# Editing a nanobody against a putative endolysin

The starting design was a 113-residue nanobody (VHH) set against a putative endolysin protein, or possibly one domain of it.

Target: MKHFKLSEFCQSKTAKDHGIDMTPPARVKASLEALVVNVLDPLREAVGKPIAVSSGYRPEKLNELIGGAATSQHSLGQAADINIGGMAPKQVCELIIKLGLPFDQLIMEFGRWTHVSYGPRNRRQVLTAKSVNGRTVYTPGL

Starting nanobody: EVQLVESGGGVVQPGGSLRLSCVASRIIVSRRIMAWYRQTPGNQRDWLATINTEGELFYADSVKGRFTVSRDNAKNTVYLQMNSLRPEDTALYYCRDQDSGYWGQGTLVTVSS

Predicted complex (target, then binder):
Amino acid sequence: MKHFKLSEFCQSKTAKDHGIDMTPPARVKASLEALVVNVLDPLREAVGKPIAVSSGYRPEKLNELIGGAATSQHSLGQAADINIGGMAPKQVCELIIKLGLPFDQLIMEFGRWTHVSYGPRNRRQVLTAKSVNGRTVYTPGL
Amino acid sequence: EVQLVESGGGVVQPGGSLRLSCVASRIIVSRRIMAWYRQTPGNQRDWLATINTEGELFYADSVKGRFTVSRDNAKNTVYLQMNSLRPEDTALYYCRDQDSGYWGQGTLVTVSS
């Protein structure tokens, strides 16, 4: 991992407030390293500025507490929610696509951040998440 | 299956230049997102440069201004022009078809003072 520390993916105020252990098991550590090496390090090199990680690994207890899906890739260490200063989330998504970086899911979430995942599948699935009448709706594309 | 063959590596003094070639078969390079990576022993492969299907060029910050990616569609070949080489550029250099994830076998560059 060239530009990131594991700790950046293992931080949560909610977990701290509830005494939830954020220590990644070995399989999650390996998944986070793969996400960084294959996606985030190249992206960081291309933009030449820091990538803010707002969410990375979510232990099962944390994921349940915040209402996350039981099958969330964050719980596997396979996903991160990111922002880059001076870039809209759509621009971050477009750059990841233009670089040809591998990913399983790439989601522009609510116009506010980019969710990117890397794992065994790497479907290169591109989605937009919006709130419609209080429900999350996923549509193909950006 | 995609086949990528890198060549043009060698030994060069600091400040020198080399041009690497990646000859592709079973794909058309102008229809793929093509990239260059490098790897030192015991380390992960580092992304260096991309040329996409529209001819847009992207570079890692560490090589901007020194390295240039290009392609020759008639020869189905992607190039990496490396100028102002430094000892830290010593590595095995790989071409990659970003669409399939297929790698070449690599070509060794040694920058020796």

Residues are numbered sequentially along each chain, without an antibody numbering scheme. All structures and outcomes here came from computational prediction, and none was measured in a laboratory.

The nanobody sat against target helices and neighboring loops. Its framework W47 lay across target P42, E45, A46 and L99, while CDR2 residue F58 covered target L95, K98 and L99. Binder T50 and Q98 hydrogen-bonded to the target L99 backbone, and binder E56 and D46 formed salt bridges with target K98 and K2, respectively. Binder Q44 and D61 added hydrogen bonds to target M1 and E45.

## T50R+N52T+Y59F

This mutant ranked far worse than the start and could not be placed reliably. In CDR2, T50 had bonded to the target L99 backbone, whereas N52 and Y59 had only grazed the target. A long, charged arginine may have fitted poorly beside that leucine, but the edits were not separated.

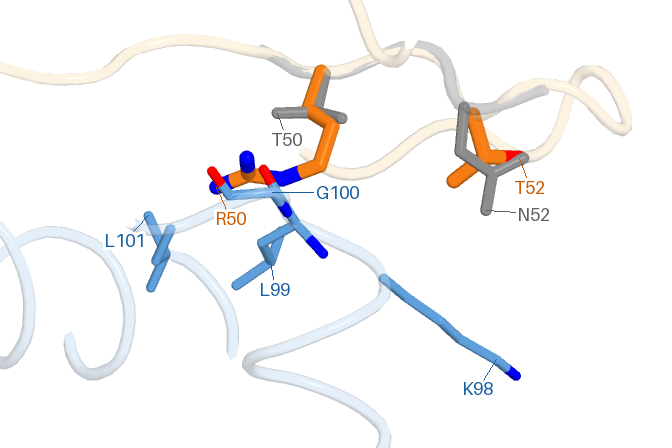
T50R and N52T overlaid on the earlier pose near target K98 to L101, with old side chains gray, new ones orange and target residues blue. Dashes in these pictures mark polar contacts in a single prediction; only those that persist from model to model count as bonds in the text.

## F58Y+R96K+S100K

These edits were predicted to be beneficial and gave a new running best. Binder Y58 covered target L95, K98 and L99 as phenylalanine had, keeping a flat ring against their nonpolar carbons. Neither new CDR3 lysine made a lasting contact, and the light touch of R96 on target P102 disappeared. The contacts did not explain the gain.

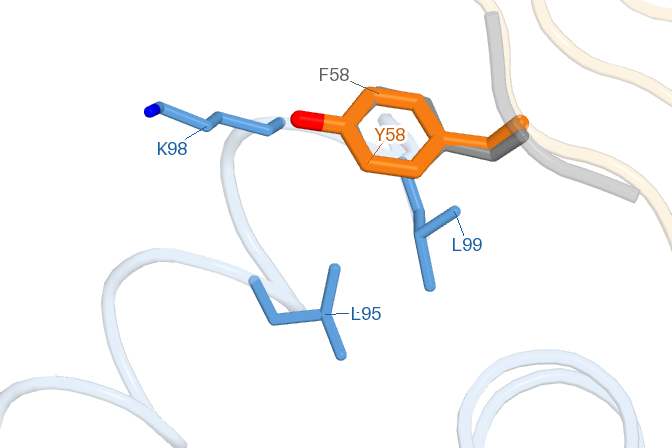
F58Y beside target L95, K98 and L99.

## I33D+Y59F

The pair ranked far below the running best, with no dependable pose. I33, in CDR1, had rested against target G100, and aspartate may have been costly there because its charge needs water or a polar partner. Y59F, which removed a hydroxyl near target E45 and A46, could also have contributed.

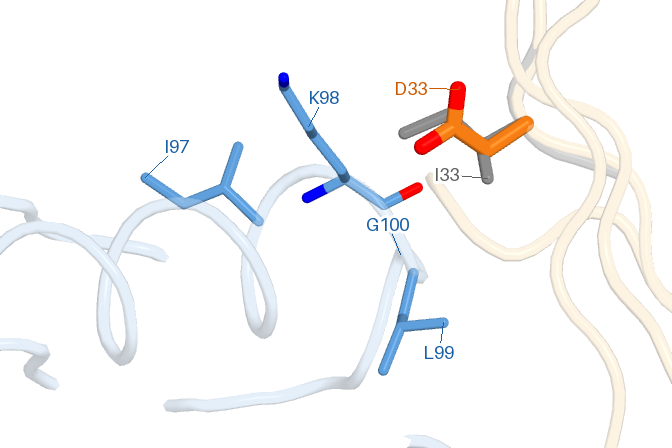
I33D overlaid on the earlier pose near target I97 to G100.

## I33V+Q98L

This mutant was predicted to destabilize the complex greatly, and its position became uncertain. Both original binder residues had contacted target G100, and Q98, in CDR3, had also bonded to the target L99 backbone. Valine merely shortened a nonpolar side chain, while leucine gave up side-chain hydrogen bonding, making Q98L the likelier cause.

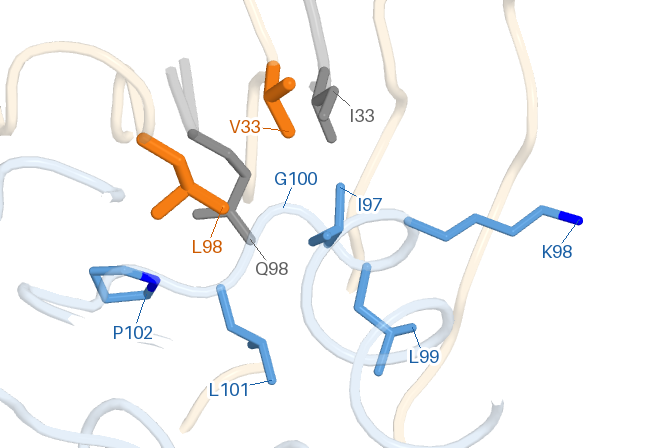
Q98L and I33V beside target I97 to P102.

## T50F+E56W+Q98T

The prediction for these edits was strongly deleterious, with no trustworthy placement. Together they replaced the binder's partners for the target L99 backbone and its salt bridge to target K98. The bulky rings probably crowded a site that had held polar groups, and threonine may have lacked glutamine's reach.

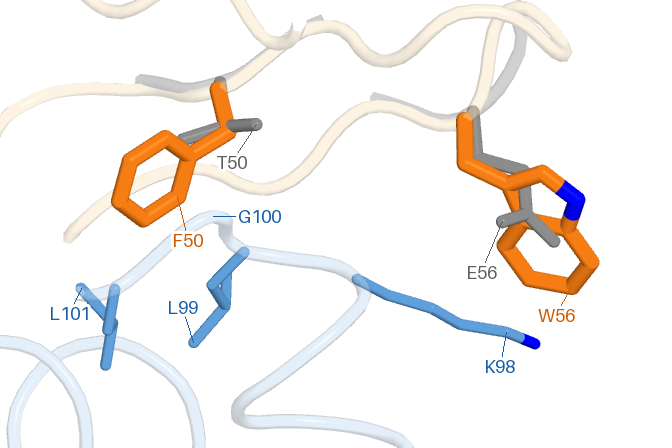
T50F and E56W overlaid on the earlier pose near target K98 to L101.

## I33G+Y58V+Y59F

This combination ranked much worse and yielded no reliable complex. Glycine removed the binder side chain beside target G100, and valine offered far less surface than tyrosine to target L95, K98 and L99. Lost packing was a plausible cause, although Y59F again came along.

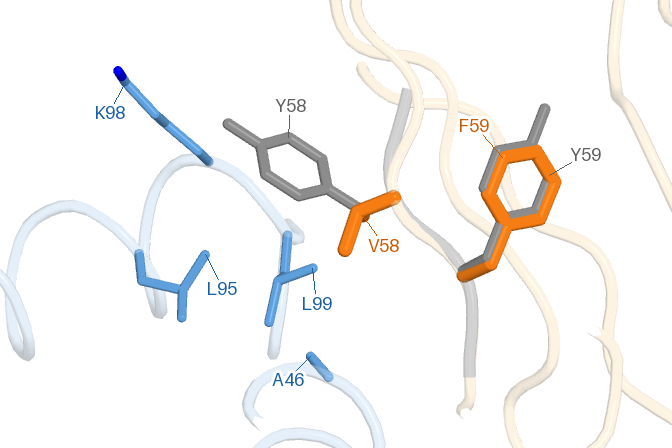
Y58V and Y59F overlaid on the earlier pose near target A46, L95, K98 and L99.

## E56D+Y58K+Q98E

A large destabilization was predicted, and the pose was unresolved. Aspartate kept the charge that had paired with target K98 but shortened its reach, while lysine replaced the ring with a positive charge near that same target residue. Glutamate at binder position 98 lacked the amide that had probably donated a hydrogen bond to target L99.

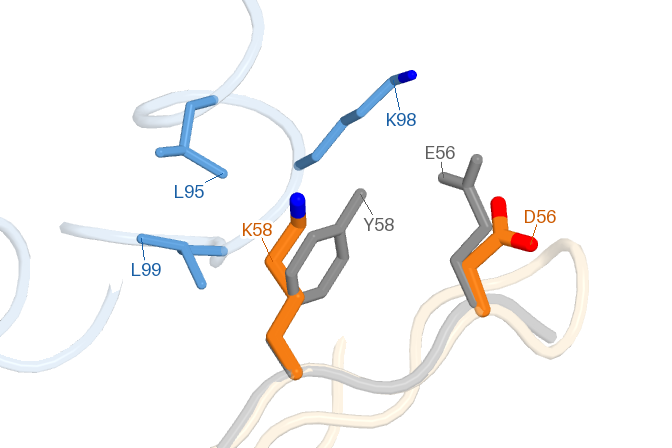
Y58K and E56D overlaid on the earlier pose near target L95, K98 and L99.

## T50S+E56I+Y58W

Here the ranking fell sharply, and no convincing pose emerged. Serine kept a hydroxyl but lost a methyl beside target L99, and isoleucine could not form the salt bridge to target K98. Tryptophan may have been too large for the tyrosine site, though an aromatic ring might simply have been unable to offset the other losses.

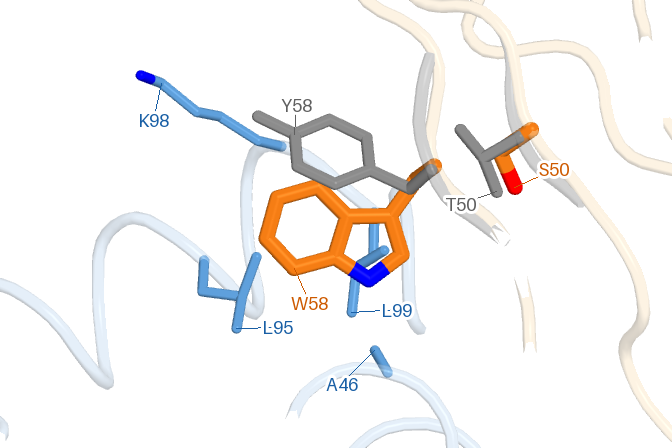
Y58W and T50S overlaid on the earlier pose near target A46, L95, K98 and L99.

## I33V+D99I

This pair was predicted to stabilize the complex and became the running best. Binder V33 still met target G100. In CDR3, D99 had made no consistent contact, whereas I99 lay against target G100 and R124, and that added nonpolar surface probably helped. Binder N52 gained a hydrogen bond to the target K98 backbone, while T50 lost its bond to target L99. Valine's tolerance here strengthened the suspicion that Q98L had caused the earlier drop.

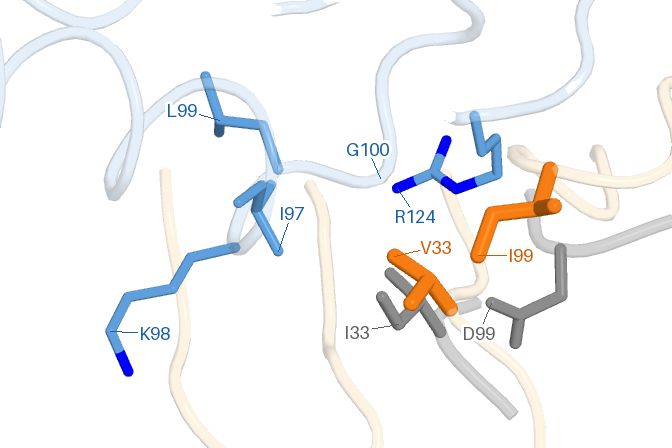
I33V and D99I beside target I97 to G100 and R124.

## Y59V+G101L

The mutant ranked better, and both edits were carried forward. Binder V59 only brushed target E45, and binder L101, like the glycine before it, stayed out of steady contact. Elsewhere, framework S62 gained hydrogen bonds to target E45 and binder D61 settled against target G48, while the N52 bond vanished. The benefit may therefore have come indirectly, through a shift in the framework.

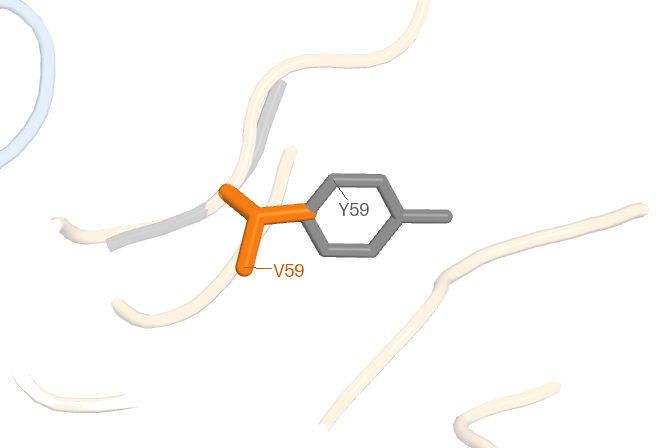
Y59V, with no target residue close enough to be drawn.

## N52D+E56W+I99T

These edits were predicted to be deleterious, and the nanobody adopted a different pose. Binder D52 now met target N38, P102 and Y118, hydrogen-bonding to the tyrosine. Binder W56 lay against target P120, and T99 against target P42. The new contacts apparently did not repay the loss of the original arrangement, including the salt bridge to target K98.

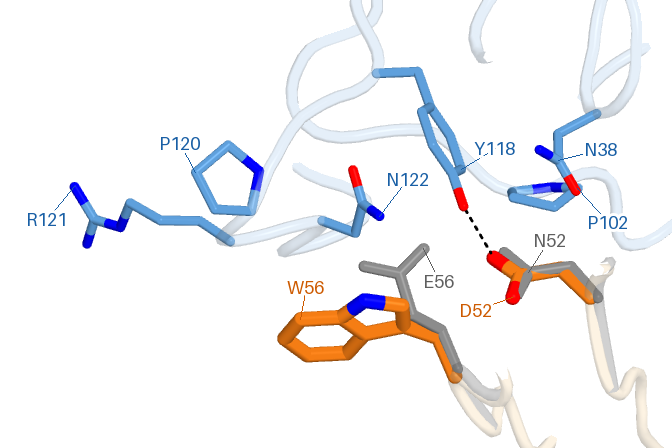
E56W and N52D, with the old binder overlaid on the new pose, near target N38, P102, Y118 and P120 to N122.

## V33H+Y58R

This mutant ranked far worse, and its placement was unreliable. Binder V33 had by now only skimmed target K98 to G100, and histidine added bulk and polarity there. Arginine brought positive charge to the target leucines and K98, a likely mismatch for a patch that tyrosine had covered.

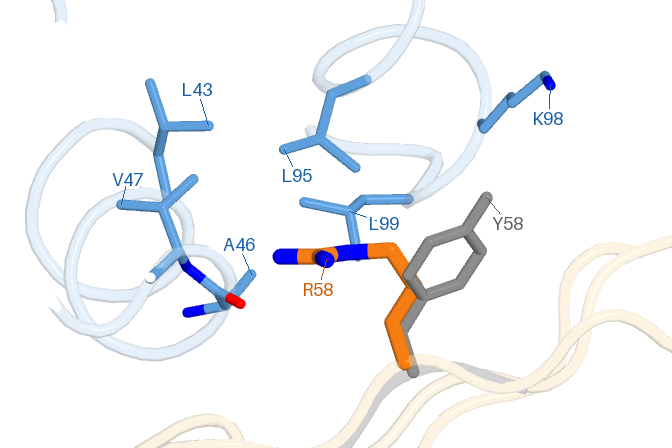
Y58R overlaid on the earlier pose near target L43, A46, V47, L95, K98 and L99.

## T50N+Y58A

The pair was predicted to be highly destabilizing and left no credible pose. Both original binder residues had leaned on target L99. Alanine removed the ring and asparagine was more polar than threonine, so the leucine probably lost much of its nonpolar cover.

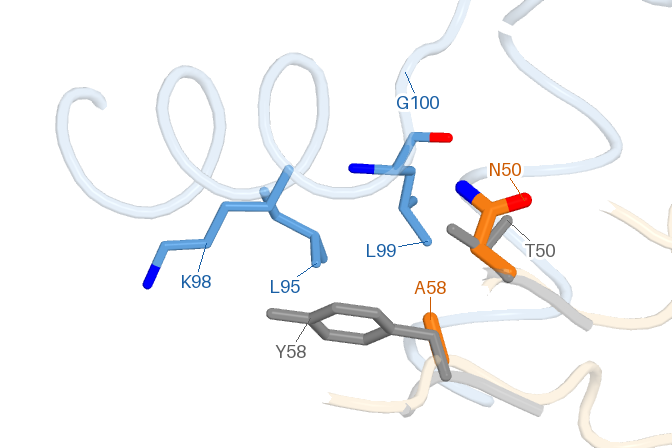
Y58A and T50N overlaid on the earlier pose near target L95 and K98 to G100.

## Y58D+I99R

A steep drop in rank followed these edits, again without a dependable structure. Aspartate put a charge against target L95 and L99, and any attraction to target K98 was evidently insufficient. Arginine at binder position 99 may also have been repelled by target R124.

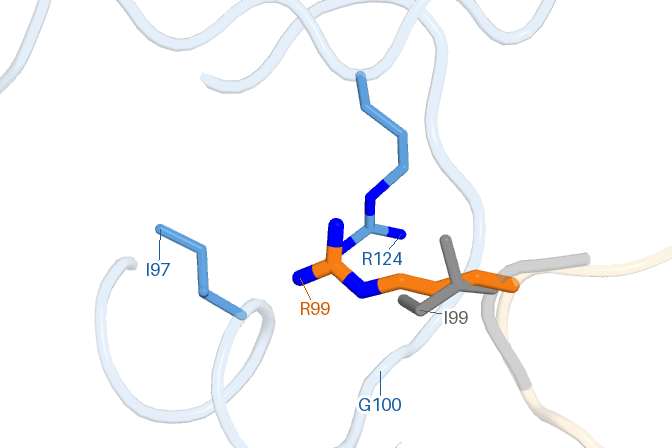
I99R overlaid on the earlier pose near target I97, G100 and R124.

## Y58F+I99D

Restoring these starting residues ranked far worse than the running best. Binder F58 kept tyrosine's contacts, but D99 left target G100 and barely reached target R124, despite their opposite charges. Binder Q44 lost its hydrogen bonds to target M1 and D41, although T50 regained its bond to target L99 and D61 gained contact with target E45. Lost isoleucine packing was the more visible explanation, but a role for the tyrosine hydroxyl remained possible.

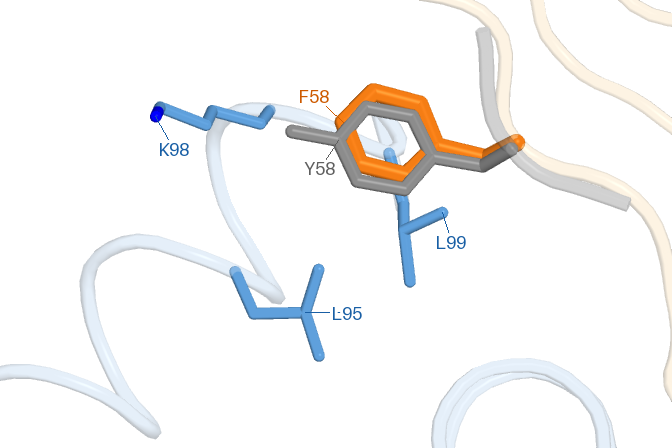
Y58F beside target L95, K98 and L99.

## The final design

The overall best carried I33V+F58Y+Y59V+R96K+D99I+S100K+G101L. It ranked far better than the start, and its interface was predicted with confidence.

Final nanobody: EVQLVESGGGVVQPGGSLRLSCVASRIIVSRRVMAWYRQTPGNQRDWLATINTEGELYVADSVKGRFTVSRDNAKNTVYLQMNSLRPEDTALYYCKDQIKLYWGQGTLVTVSS

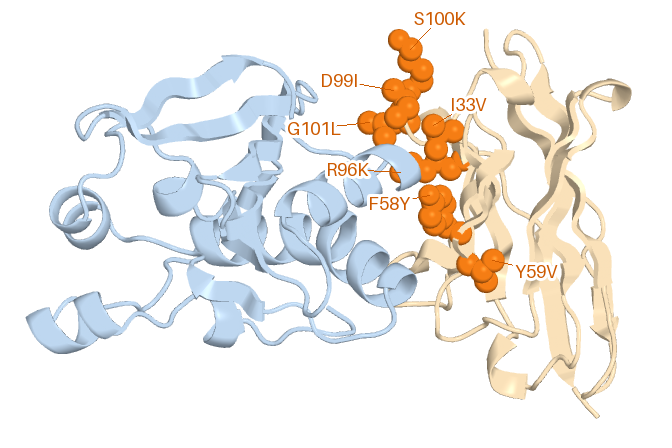
The whole final complex, with the target pale blue, the binder pale orange and side chains that differ from the start shown as orange spheres.

## What this target wants from a binder

The predictions favored nonpolar cover around target L95, K98 and L99, supplied by a tyrosine or phenylalanine ring at binder position 58, with W47 and a compact T50 alongside. They also favored binder E56 pairing with target K98, binder Q98 bonding to the target L99 backbone, and a nonpolar I99 against target G100 and R124. Valine or isoleucine was tolerated at binder position 33. In the framework, W47 and the polar Q44, D61 and S62 held the neighboring target surface, though none was edited.

The predictions disfavored mutants with small, charged or oversized residues at binder position 58, charged residues at 99, or replacements of T50, E56 or Q98. Because every mutant combined edits, these preferences remained inferences from patterns, and none was established for a single position alone.